Interviewer: The target is a DUF3846 domain-containing protein from Dietzia, and the binder is a nanobody, numbered straight along its chain.
Target sequence: MGTTGLLVGADGTLAAVTVAQANGSHLASMYSHIGCRTVDVISVSTNAGTLDVWVDDEGAFTAAQNVIMSAVLTALTGHSALTFGNALILTSNDEGETLSLTAEQRHLITEVHKVAQAIPGVQDEIEAATLDAILAGRY
Starting binder sequence: QVQLQESGGGLVQAGGSLRLSCAASGSITNVVSMTWYRQAPGKQREWVATMEANGDLSYASSVEGRFTLSRDNAKNTVYLQMNSLKPEDTAVYYCNLWTEGAQYWGQGTQVTVSS

A model of the two together, with the target as the first chain:
Amino acid sequence: MGTTGLLVGADGTLAAVTVAQANGSHLASMYSHIGCRTVDVISVSTNAGTLDVWVDDEGAFTAAQNVIMSAVLTALTGHSALTFGNALILTSNDEGETLSLTAEQRHLITEVHKVAQAIPGVQDEIEAATLDAILAGRY
Amino acid sequence: QVQLQESGGGLVQAGGSLRLSCAASGSITNVVSMTWYRQAPGKQREWVATMEANGDLSYASSVEGRFTLSRDNAKNTVYLQMNSLKPEDTAVYYCNLWTEGAQYWGQGTQVTVSS
């Protein structure tokens, strides 16, 4: 059985994904879902517990801005945030062990994602970010 | 394609019980979870209870001890037994199925608890 997370696509999509372990590590599966060679993590404390947002460590140079994930992070933290490429959300315990999202955490992410998608003009911003990345040779 | 059908809603007096059903049909693969949500007029949608693919159950604190999930594998149906109902439980109840890659929603069933 794998570890269940949510993938927030740079195209504005939200999907449940299974993140497999190999040799005690989730990294290969994270690389595959995100589409990267190295990852970074942004950890957020919420009323539903810790959310770990895994992204391409080099995404600012290799991928389009993820307008929706950036809006979600800004809403959750109250601070301006920028993310690039697909983002994979999981949780962790106090020992740093990567764990499946709880049902409450999946609900929170889904609701904030829905609110972010309703922001006026956000779809145009998603399309512009994708075009900018293509013109810069990132895709 | 997956379709979800809720049933079992209705009008009941406080302290009473109802059993909601969510029947799933279509090509169902790679299930992650099946969740009941509810939404009262003018309020945000609220998570109620979830059955994970492995059978683990979780409940919102507002319903724990009063609501119970169960399933009938032969019918691809999940049930929400609601006991000791309160007026605060009045809402449209929605079932949600997460599979890898997609979510599916039912149309909802109204539950009204009168005092």
Every structure and outcome we discuss is a model's computed prediction, and none has been tested in the lab. Would ordering V32D + E52V + E100Y give me a better binder than I have now?

Designer: No, a worse binder, by prediction. In the parent sequence, V32 in CDR1 rests against the target's T4, E52 in CDR2 forms a salt bridge with the target's R106, and E100 in CDR3 hydrogen-bonds to the target's T18. With all three swapped, the model finds no dependable placement, so the new contacts can't be read. Losing E52's negative charge opposite R106 probably hurts, but the swaps can't be judged separately. The parent sequence stays.

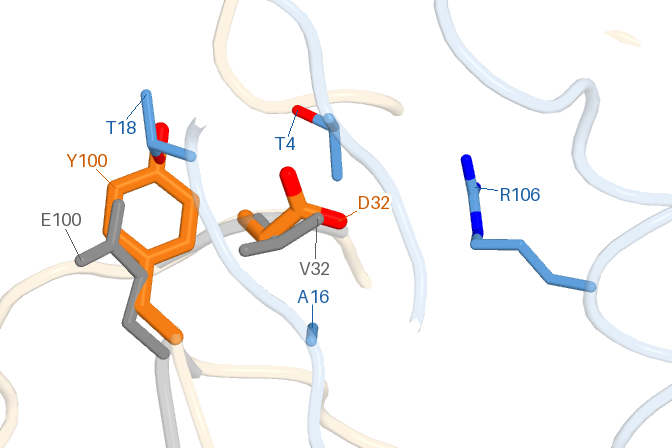
V32D and E100Y laid onto the parent's pose, with the old side chains gray, the new ones orange and the target's T4, A16, T18 and R106 blue. The close-ups each come from a single predicted structure, whose polar contacts are dashed; the text goes by what most predictions agree on, which may be fewer bonds.

Interviewer: Would it be possible for you to tell me how binding shifts, if at all, with the T50S + T99R + E100D variant?

Designer: It is predicted to shift downward. T50 in CDR2 sits against the target's A103, T99 in CDR3 only grazes the target's A16, and E100 holds T18. The variant has no trustworthy pose. Aspartate keeps glutamate's charge but is shorter, so D100 may not reach T18 as well. S50 and R99 could equally be at fault. Nothing carries forward.

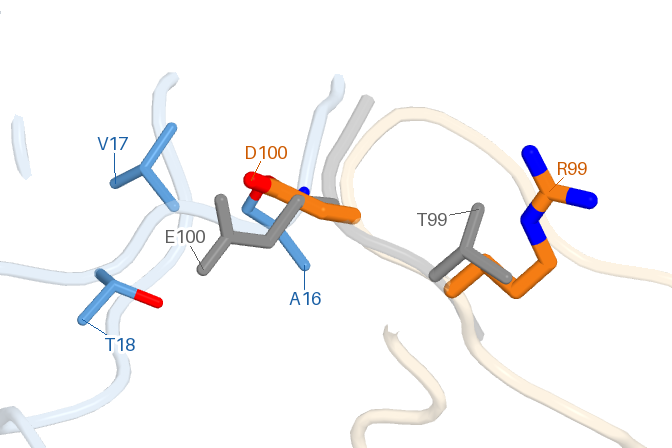
E100D and T99R, shown with the target's A16, V17 and T18.

Interviewer: What is the net effect on binding when the parent sequence is altered to S33R + S58D + W98Q?

Designer: A net loss in predicted binding. W98 in CDR3 is the parent's broadest contact, lying against the target's L6, L14, A15 and A16. S33 in CDR1 and S58 in CDR2 have only slight contact, with R106 and A103 respectively. Again the model settles on no reliable pose. Glutamine puts a polar group where a large aromatic ring met nonpolar residues, a likely cost, though R33 and D58 came along too. The parent sequence is unchanged.

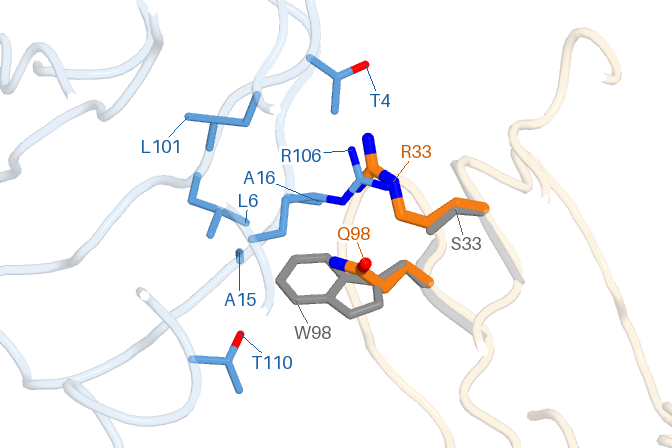
W98Q and S33R laid onto the parent's pose, near the target's L6, A15, A16 and R106.

Interviewer: Would you kindly tell me whether T50I + W98V + Q103T is a gain or a loss for binding, in your view?

Designer: Seemingly a loss, according to the model. T50 gives up its place against A103, W98 its place on the leucine and alanine patch, and Q103, late in CDR3, its light contact with the target's L14 and T110. What replaces them is unclear, because the predicted pose is not dependable. Valine is nonpolar, as that patch should like, but much smaller than tryptophan, so it probably covers less of it. The parent sequence stays.

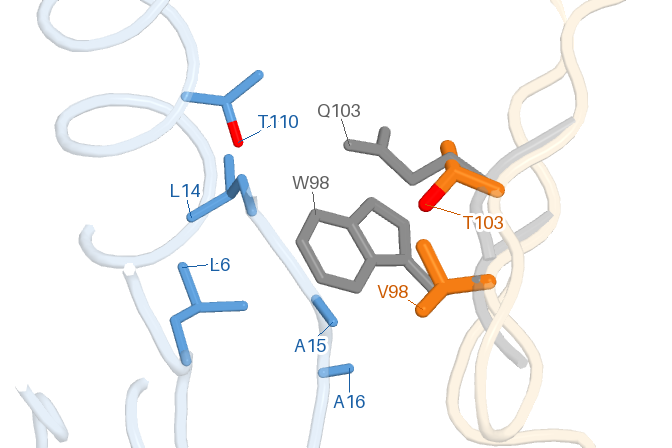
W98V and Q103T laid onto the parent's pose, beside the target's L6, L14, A15, A16 and T110.

Interviewer: If you have time, could you check for me whether D56E + W98E + Q103L gives the target a stronger partner than the parent sequence?

Designer: No, a weaker one, by prediction. D56 in CDR2 has no lasting contact with the target to lose, and Q103 has little. W98 has a lot, and glutamate would set a negative charge against L6, L14, A15 and A16, which is probably unfavorable. The model can't place this variant with confidence, so that remains an inference about one swap of three. The parent sequence holds.

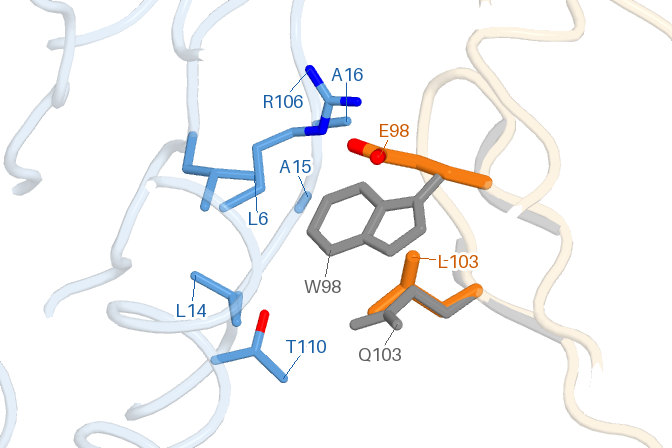
W98E and Q103L laid onto the parent's pose, with the target's L6, L14, A15, A16 and T110 drawn.

Interviewer: Would ordering V32L + T50L + W98M give me a better binder than I have now?

Designer: No, a worse binder is expected. All three positions touch the target in the parent sequence: V32 at T4, T50 at A103 and W98 across the nonpolar patch. All three replacements are nonpolar, yet no firm pose emerges. Methionine is greasy but lacks tryptophan's wide ring, so the patch may be less well covered. Whether L32 or L50 adds to the trouble can't be told. None of them is kept.

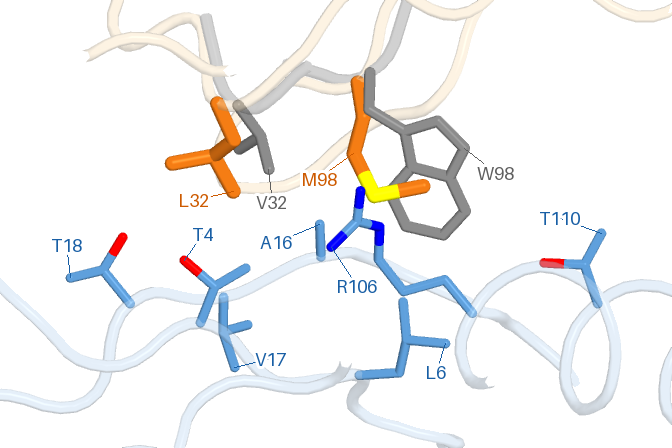
W98M and V32L, shown near the target's T4, L6, A16 and V17.

Interviewer: Would it be possible for you to tell me how binding shifts, if at all, with N54D + E100D + A102D?

Designer: The prediction shifts downward. N54 in CDR2 and A102 in CDR3 have no steady contact with the target in the parent sequence, whereas E100 hydrogen-bonds to T18. The variant's pose is too uncertain to read. As before, the shorter acid at 100 may lose its reach, but two further negative charges arrive with it, and any of the three could be responsible. The parent sequence still stands.

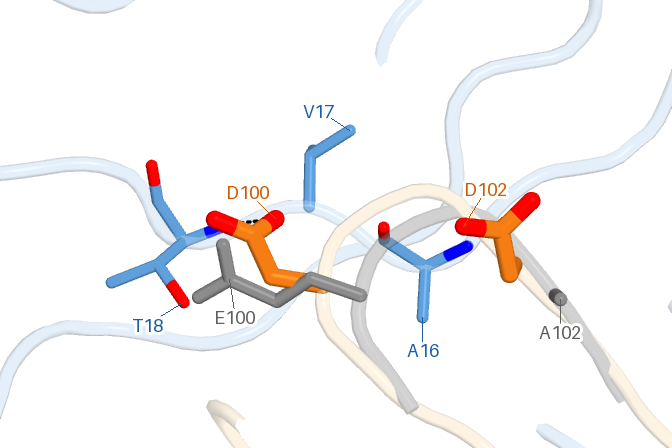
E100D and A102D, shown with the target's A16, V17 and T18.

Interviewer: What is the net effect on binding when the parent sequence becomes V32Y + G101R + Q103L?

Designer: A net loss in binding, as modelled. G101 in CDR3 bonds backbone to backbone with the target's A16, V32 touches T4, and Q103 makes only light contact. No convincing pose survives the change. Glycine has no side chain, so a long arginine at 101 may crowd that close backbone pairing. Y32 and L103 are not cleared either, since nothing separates the three. The parent sequence remains.

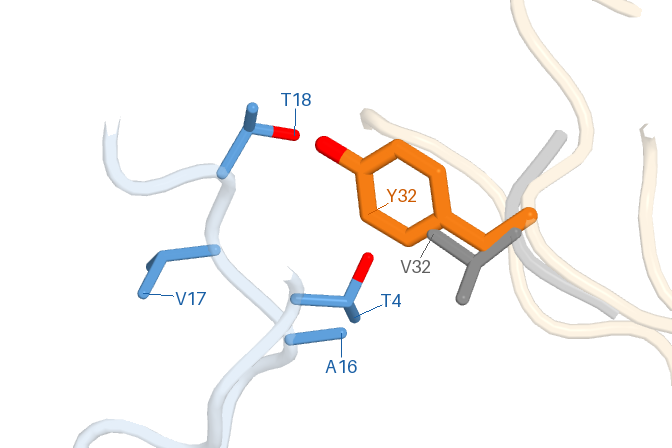
V32Y laid onto the parent's pose, near the target's T4, A16, V17 and T18.

Interviewer: Would you kindly tell me whether A102P, on its own, is a gain or a loss for binding, in your view?

Designer: Seemingly a gain, and a large one by prediction. Residue 102 has no steady contact with the target before or after. The change appears at its neighbor E100, which now rests against the target's V17 and hydrogen-bonds to the backbone of T18. Proline stiffens a loop, so it may hold CDR3 in a shape that suits E100. As the only swap, it earns the credit. P102 joins the parent sequence.

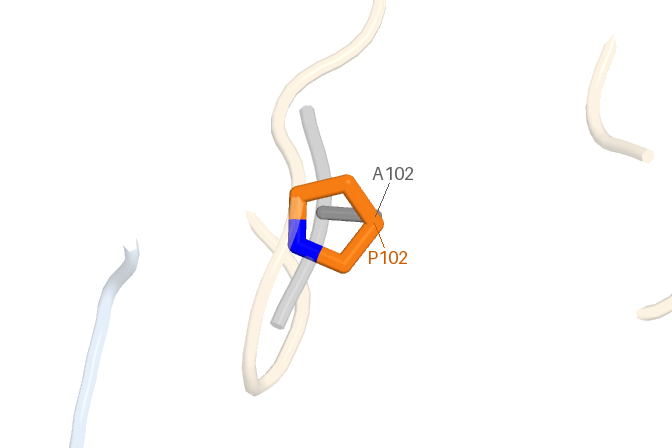
A102P in CDR3, where no target residue is close enough to be drawn.

Interviewer: If you have time, could you check for me whether T50Y gives the target a stronger partner than this new parent sequence?

Designer: No, a far weaker one, the model predicts. T50 sits against A103, and with tyrosine there the model no longer commits to a pose. This is a single swap, so the predicted drop belongs to Y50 in this setting. Tyrosine is much bulkier than threonine and may not fit beside the CDR1 and CDR2 residues around it as they stand. T50 stays, along with P102.

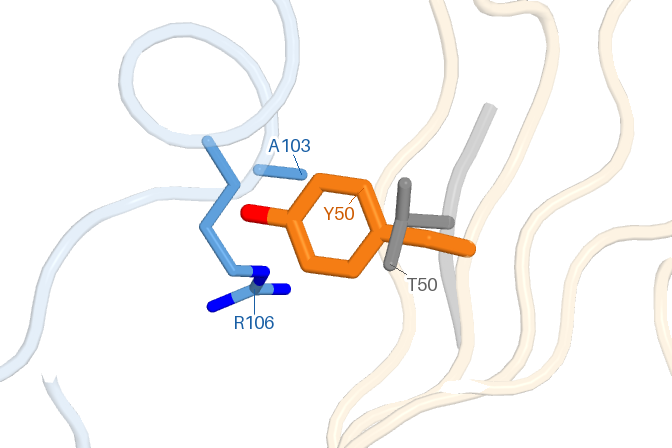
T50Y in CDR2, shown with the target's A103 and R106.

Interviewer: Would ordering V32N + S33G + A53G give me a better binder than I have now?

Designer: No, a much worse binder, by prediction. V32 rests on T4, S33 lightly touches R106, and A53 in CDR2 has no steady contact. The model gives no pose worth interpreting. S33G strips away a polar side chain near R106, which may matter, but N32 and G53 changed at the same time, so the cause stays open. The parent sequence keeps V32, S33 and A53.

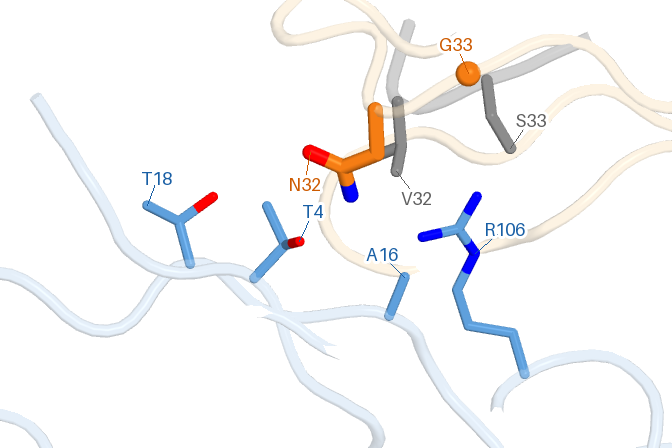
V32N and S33G, shown with the target's T4, A16, T18 and R106.

Interviewer: Would it be possible for you to tell me how binding shifts, if at all, with T29P + A53G + Q103E?

Designer: It shifts sharply downward in the prediction, although this time the pose is readable. T29 in CDR1 and A53 have no steady contact before or after. E103 keeps a faint touch on T110 but not on L14. Elsewhere, E100 loses V17, while Y37 in the framework gains a hydrogen bond to the target's H107. Those modest changes don't explain so large a drop. The parent sequence is kept.

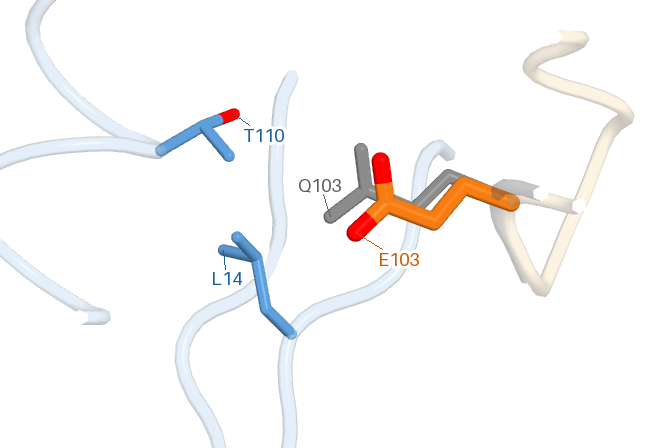
Q103E in CDR3, shown with the target's L14 and T110.

Interviewer: What is the net effect on binding when the parent sequence is altered to V32N + T50Y + E52D?

Designer: A net gain in predicted binding. N32 keeps T4, adds A16, and hydrogen-bonds to R106 and to the backbone of V17. Y50 stays against A103 and both touches and hydrogen-bonds to R106. D52 loses the salt bridge E52 had with R106, but S33 gains a hydrogen bond there. These polar contacts probably make up for the lost bridge. Y50 failed alone, so its company seems to matter, though which partner helps is unknown. All three swaps join P102 in the parent sequence.

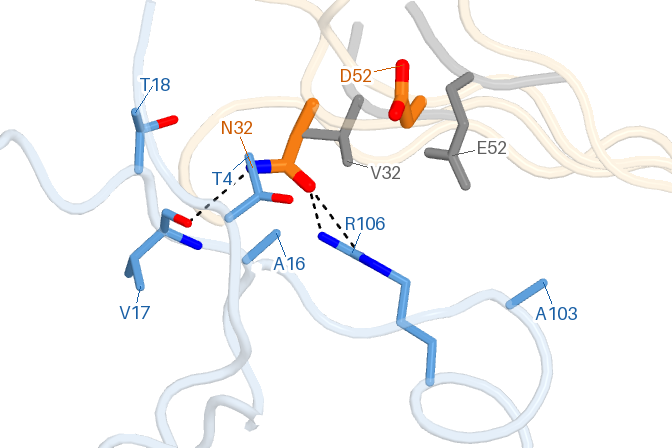
V32N and E52D, shown with the target's T4, A16, V17, T18 and R106.

Interviewer: Would you kindly tell me whether V31I + A53G + Q103E is a gain or a loss for binding, in your view?

Designer: Seemingly a gain, by the model's reckoning. None of the swapped residues improves its own contacts: I31 in CDR1 and E103 have no steady ones, and G53 only brushes T4, as A53 did. The differences lie nearby. N54 gains a hydrogen bond to the backbone of the target's G2, and S33 now rests against R106, while Y50 no longer does but keeps its hydrogen bond. Glycine is flexible and may let N54 settle, but that is a guess. All three swaps carry forward.

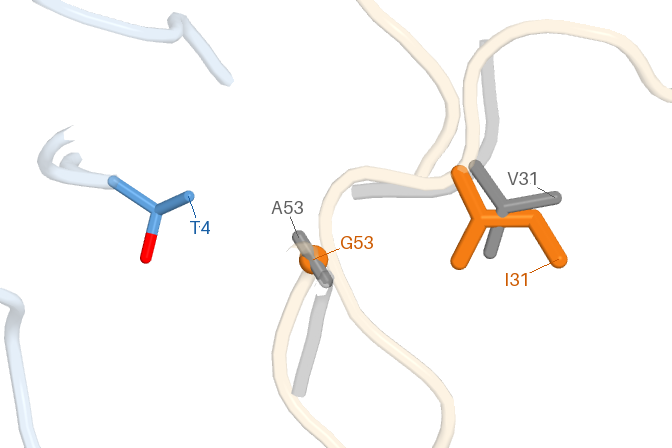
A53G and V31I, shown with the target's T4.

Interviewer: If you have time, could you check for me whether G53Y + T99Y + G101F gives the target a stronger partner than the parent sequence?

Designer: No, a much weaker one, as predicted. G53 and T99 make only passing contact, with T4 and A16, while G101 pairs with A16 through its backbone. Three bulky aromatic residues leave the model without a credible pose. The likeliest problem is crowding, F101 perhaps most of all given that close backbone contact, but the swaps arrived together. The parent sequence stands.

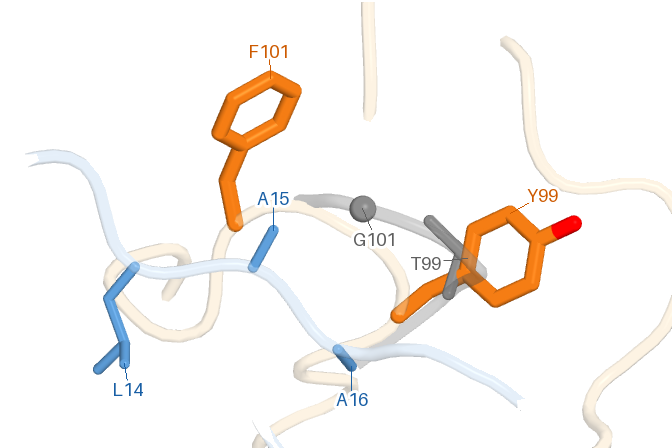
G101F and T99Y laid onto the parent's pose, near the target's L14, A15 and A16.

Interviewer: Would ordering G53I + W98E + T99F give me a better binder than I have now?

Designer: No, a far worse binder, the prediction says. W98 still covers L6, L14, A15 and A16 in the parent sequence, and E98 would again bring charge to that nonpolar patch. I53 and F99 add bulk where G53 and T99 had only slight contact. The variant can't be placed reliably, so the charge is a reasonable suspect rather than a proven cause. Nothing is carried forward.

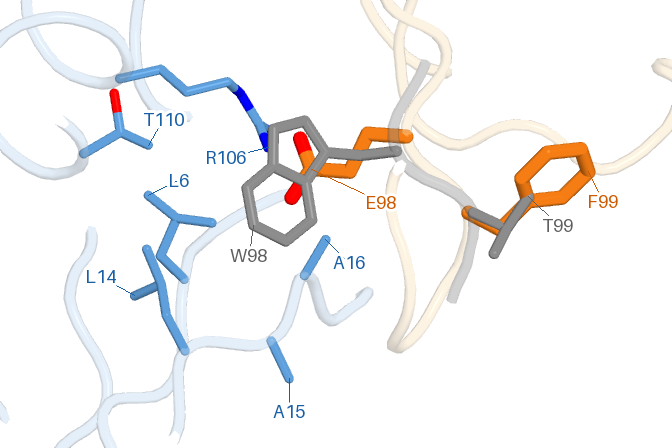
W98E and T99F laid onto the parent's pose, with the target's L6, L14, A15 and A16 drawn.

Interviewer: Would it be possible for you to tell me how binding shifts, if at all, with Y50W + N54G + W98L?

Designer: It shifts strongly downward by prediction, and the binder settles differently on the target. L98 keeps L14, A15 and A16 but loses L6. W50 keeps A103 and adds H107, but gives up the hydrogen bond to R106. G54 loses M1 and the backbone of G2, and N32 loses T4 and the backbone of V17. New salt bridges, D52 to R106 and E103 to the target's K114, evidently don't compensate in the model. Leucine's smaller surface may contribute, but the three swaps can't be separated. The parent sequence remains.

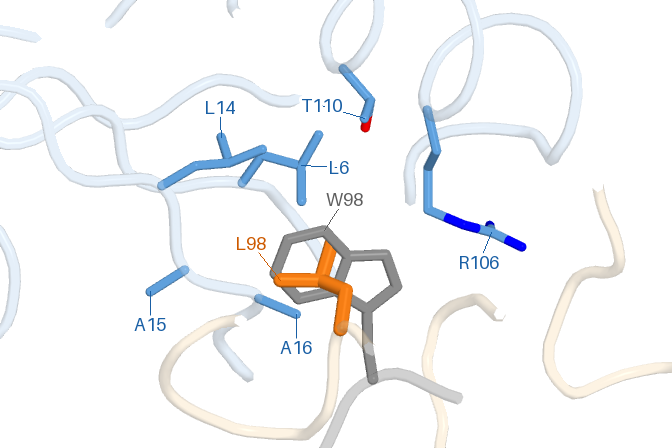
W98L in CDR3, shown with the target's L6, L14, A15 and A16.

Interviewer: What is the net effect on binding when the parent sequence is altered to N32R + G53Y + G101L?

Designer: A large net loss in predicted binding. N32 touches T4 and A16 and hydrogen-bonds to T18, R106 and the backbone of V17. Arginine there would bring a positive charge toward the target's own R106, a probable repulsion. Y53 and L101 also add bulk, and with no dependable pose the blame can't be divided. The parent sequence is retained.

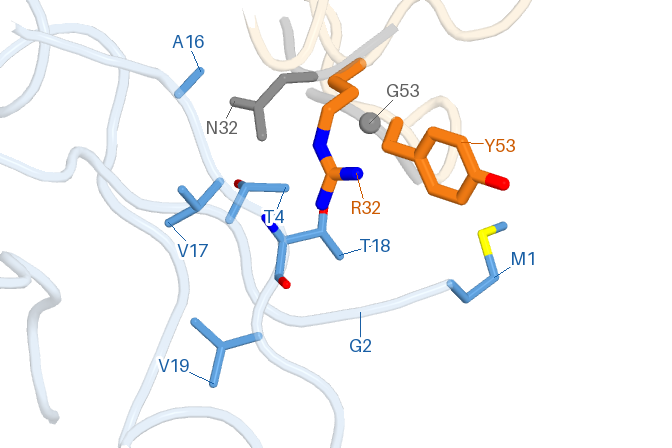
N32R and G53Y laid onto the parent's pose, near the target's M1, G2, T4, A16 and V17.

Interviewer: Which design is the overall best, then?

Designer: The one made by V31I + A53G + Q103E, which also carries A102P, V32N, T50Y and E52D. It is predicted to be far better than the starting binder, with a confidently modelled interface.
Final binder sequence: QVQLQESGGGLVQAGGSLRLSCAASGSITNINSMTWYRQAPGKQREWVAYMDGNGDLSYASSVEGRFTLSRDNAKNTVYLQMNSLKPEDTAVYYCNLWTEGPEYWGQGTQVTVSS

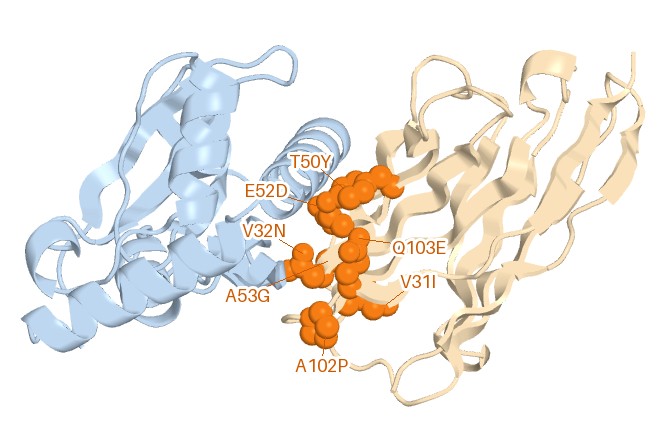
The whole final complex, with the target pale blue, the binder pale orange and the side chains that differ from the start as orange spheres.

Interviewer: What does this target want from a binder?

Designer: The predictions favor a large aromatic at 98, where tryptophan covers L6, L14, A15 and A16. Designs with Q, V, E, M or L there all do worse, though never as lone swaps. They favor glutamate at 100 to hold T18; designs with aspartate or tyrosine do worse, again in company. Glycine at 101 is best left alone, since every design with a larger residue there falls behind.

Around R106, the predictions favor polar, uncharged side chains: N32, S33 and Y50 all hydrogen-bond to it. Treat N32, Y50 and D52 as a set, because Y50 alone is predicted to do badly and N32 fails in other company. N54 is worth keeping for its contacts at M1 and G2.

Proline at 102 is the clearest single lesson: a residue that touches nothing can still help, perhaps by shaping its loop. I31, G53 and E103 come as a group whose benefit the contacts only partly explain. What to avoid is charge or lost surface at 98, bulk at 101, and probably bulk at 53 and 99 or a positive charge at 32.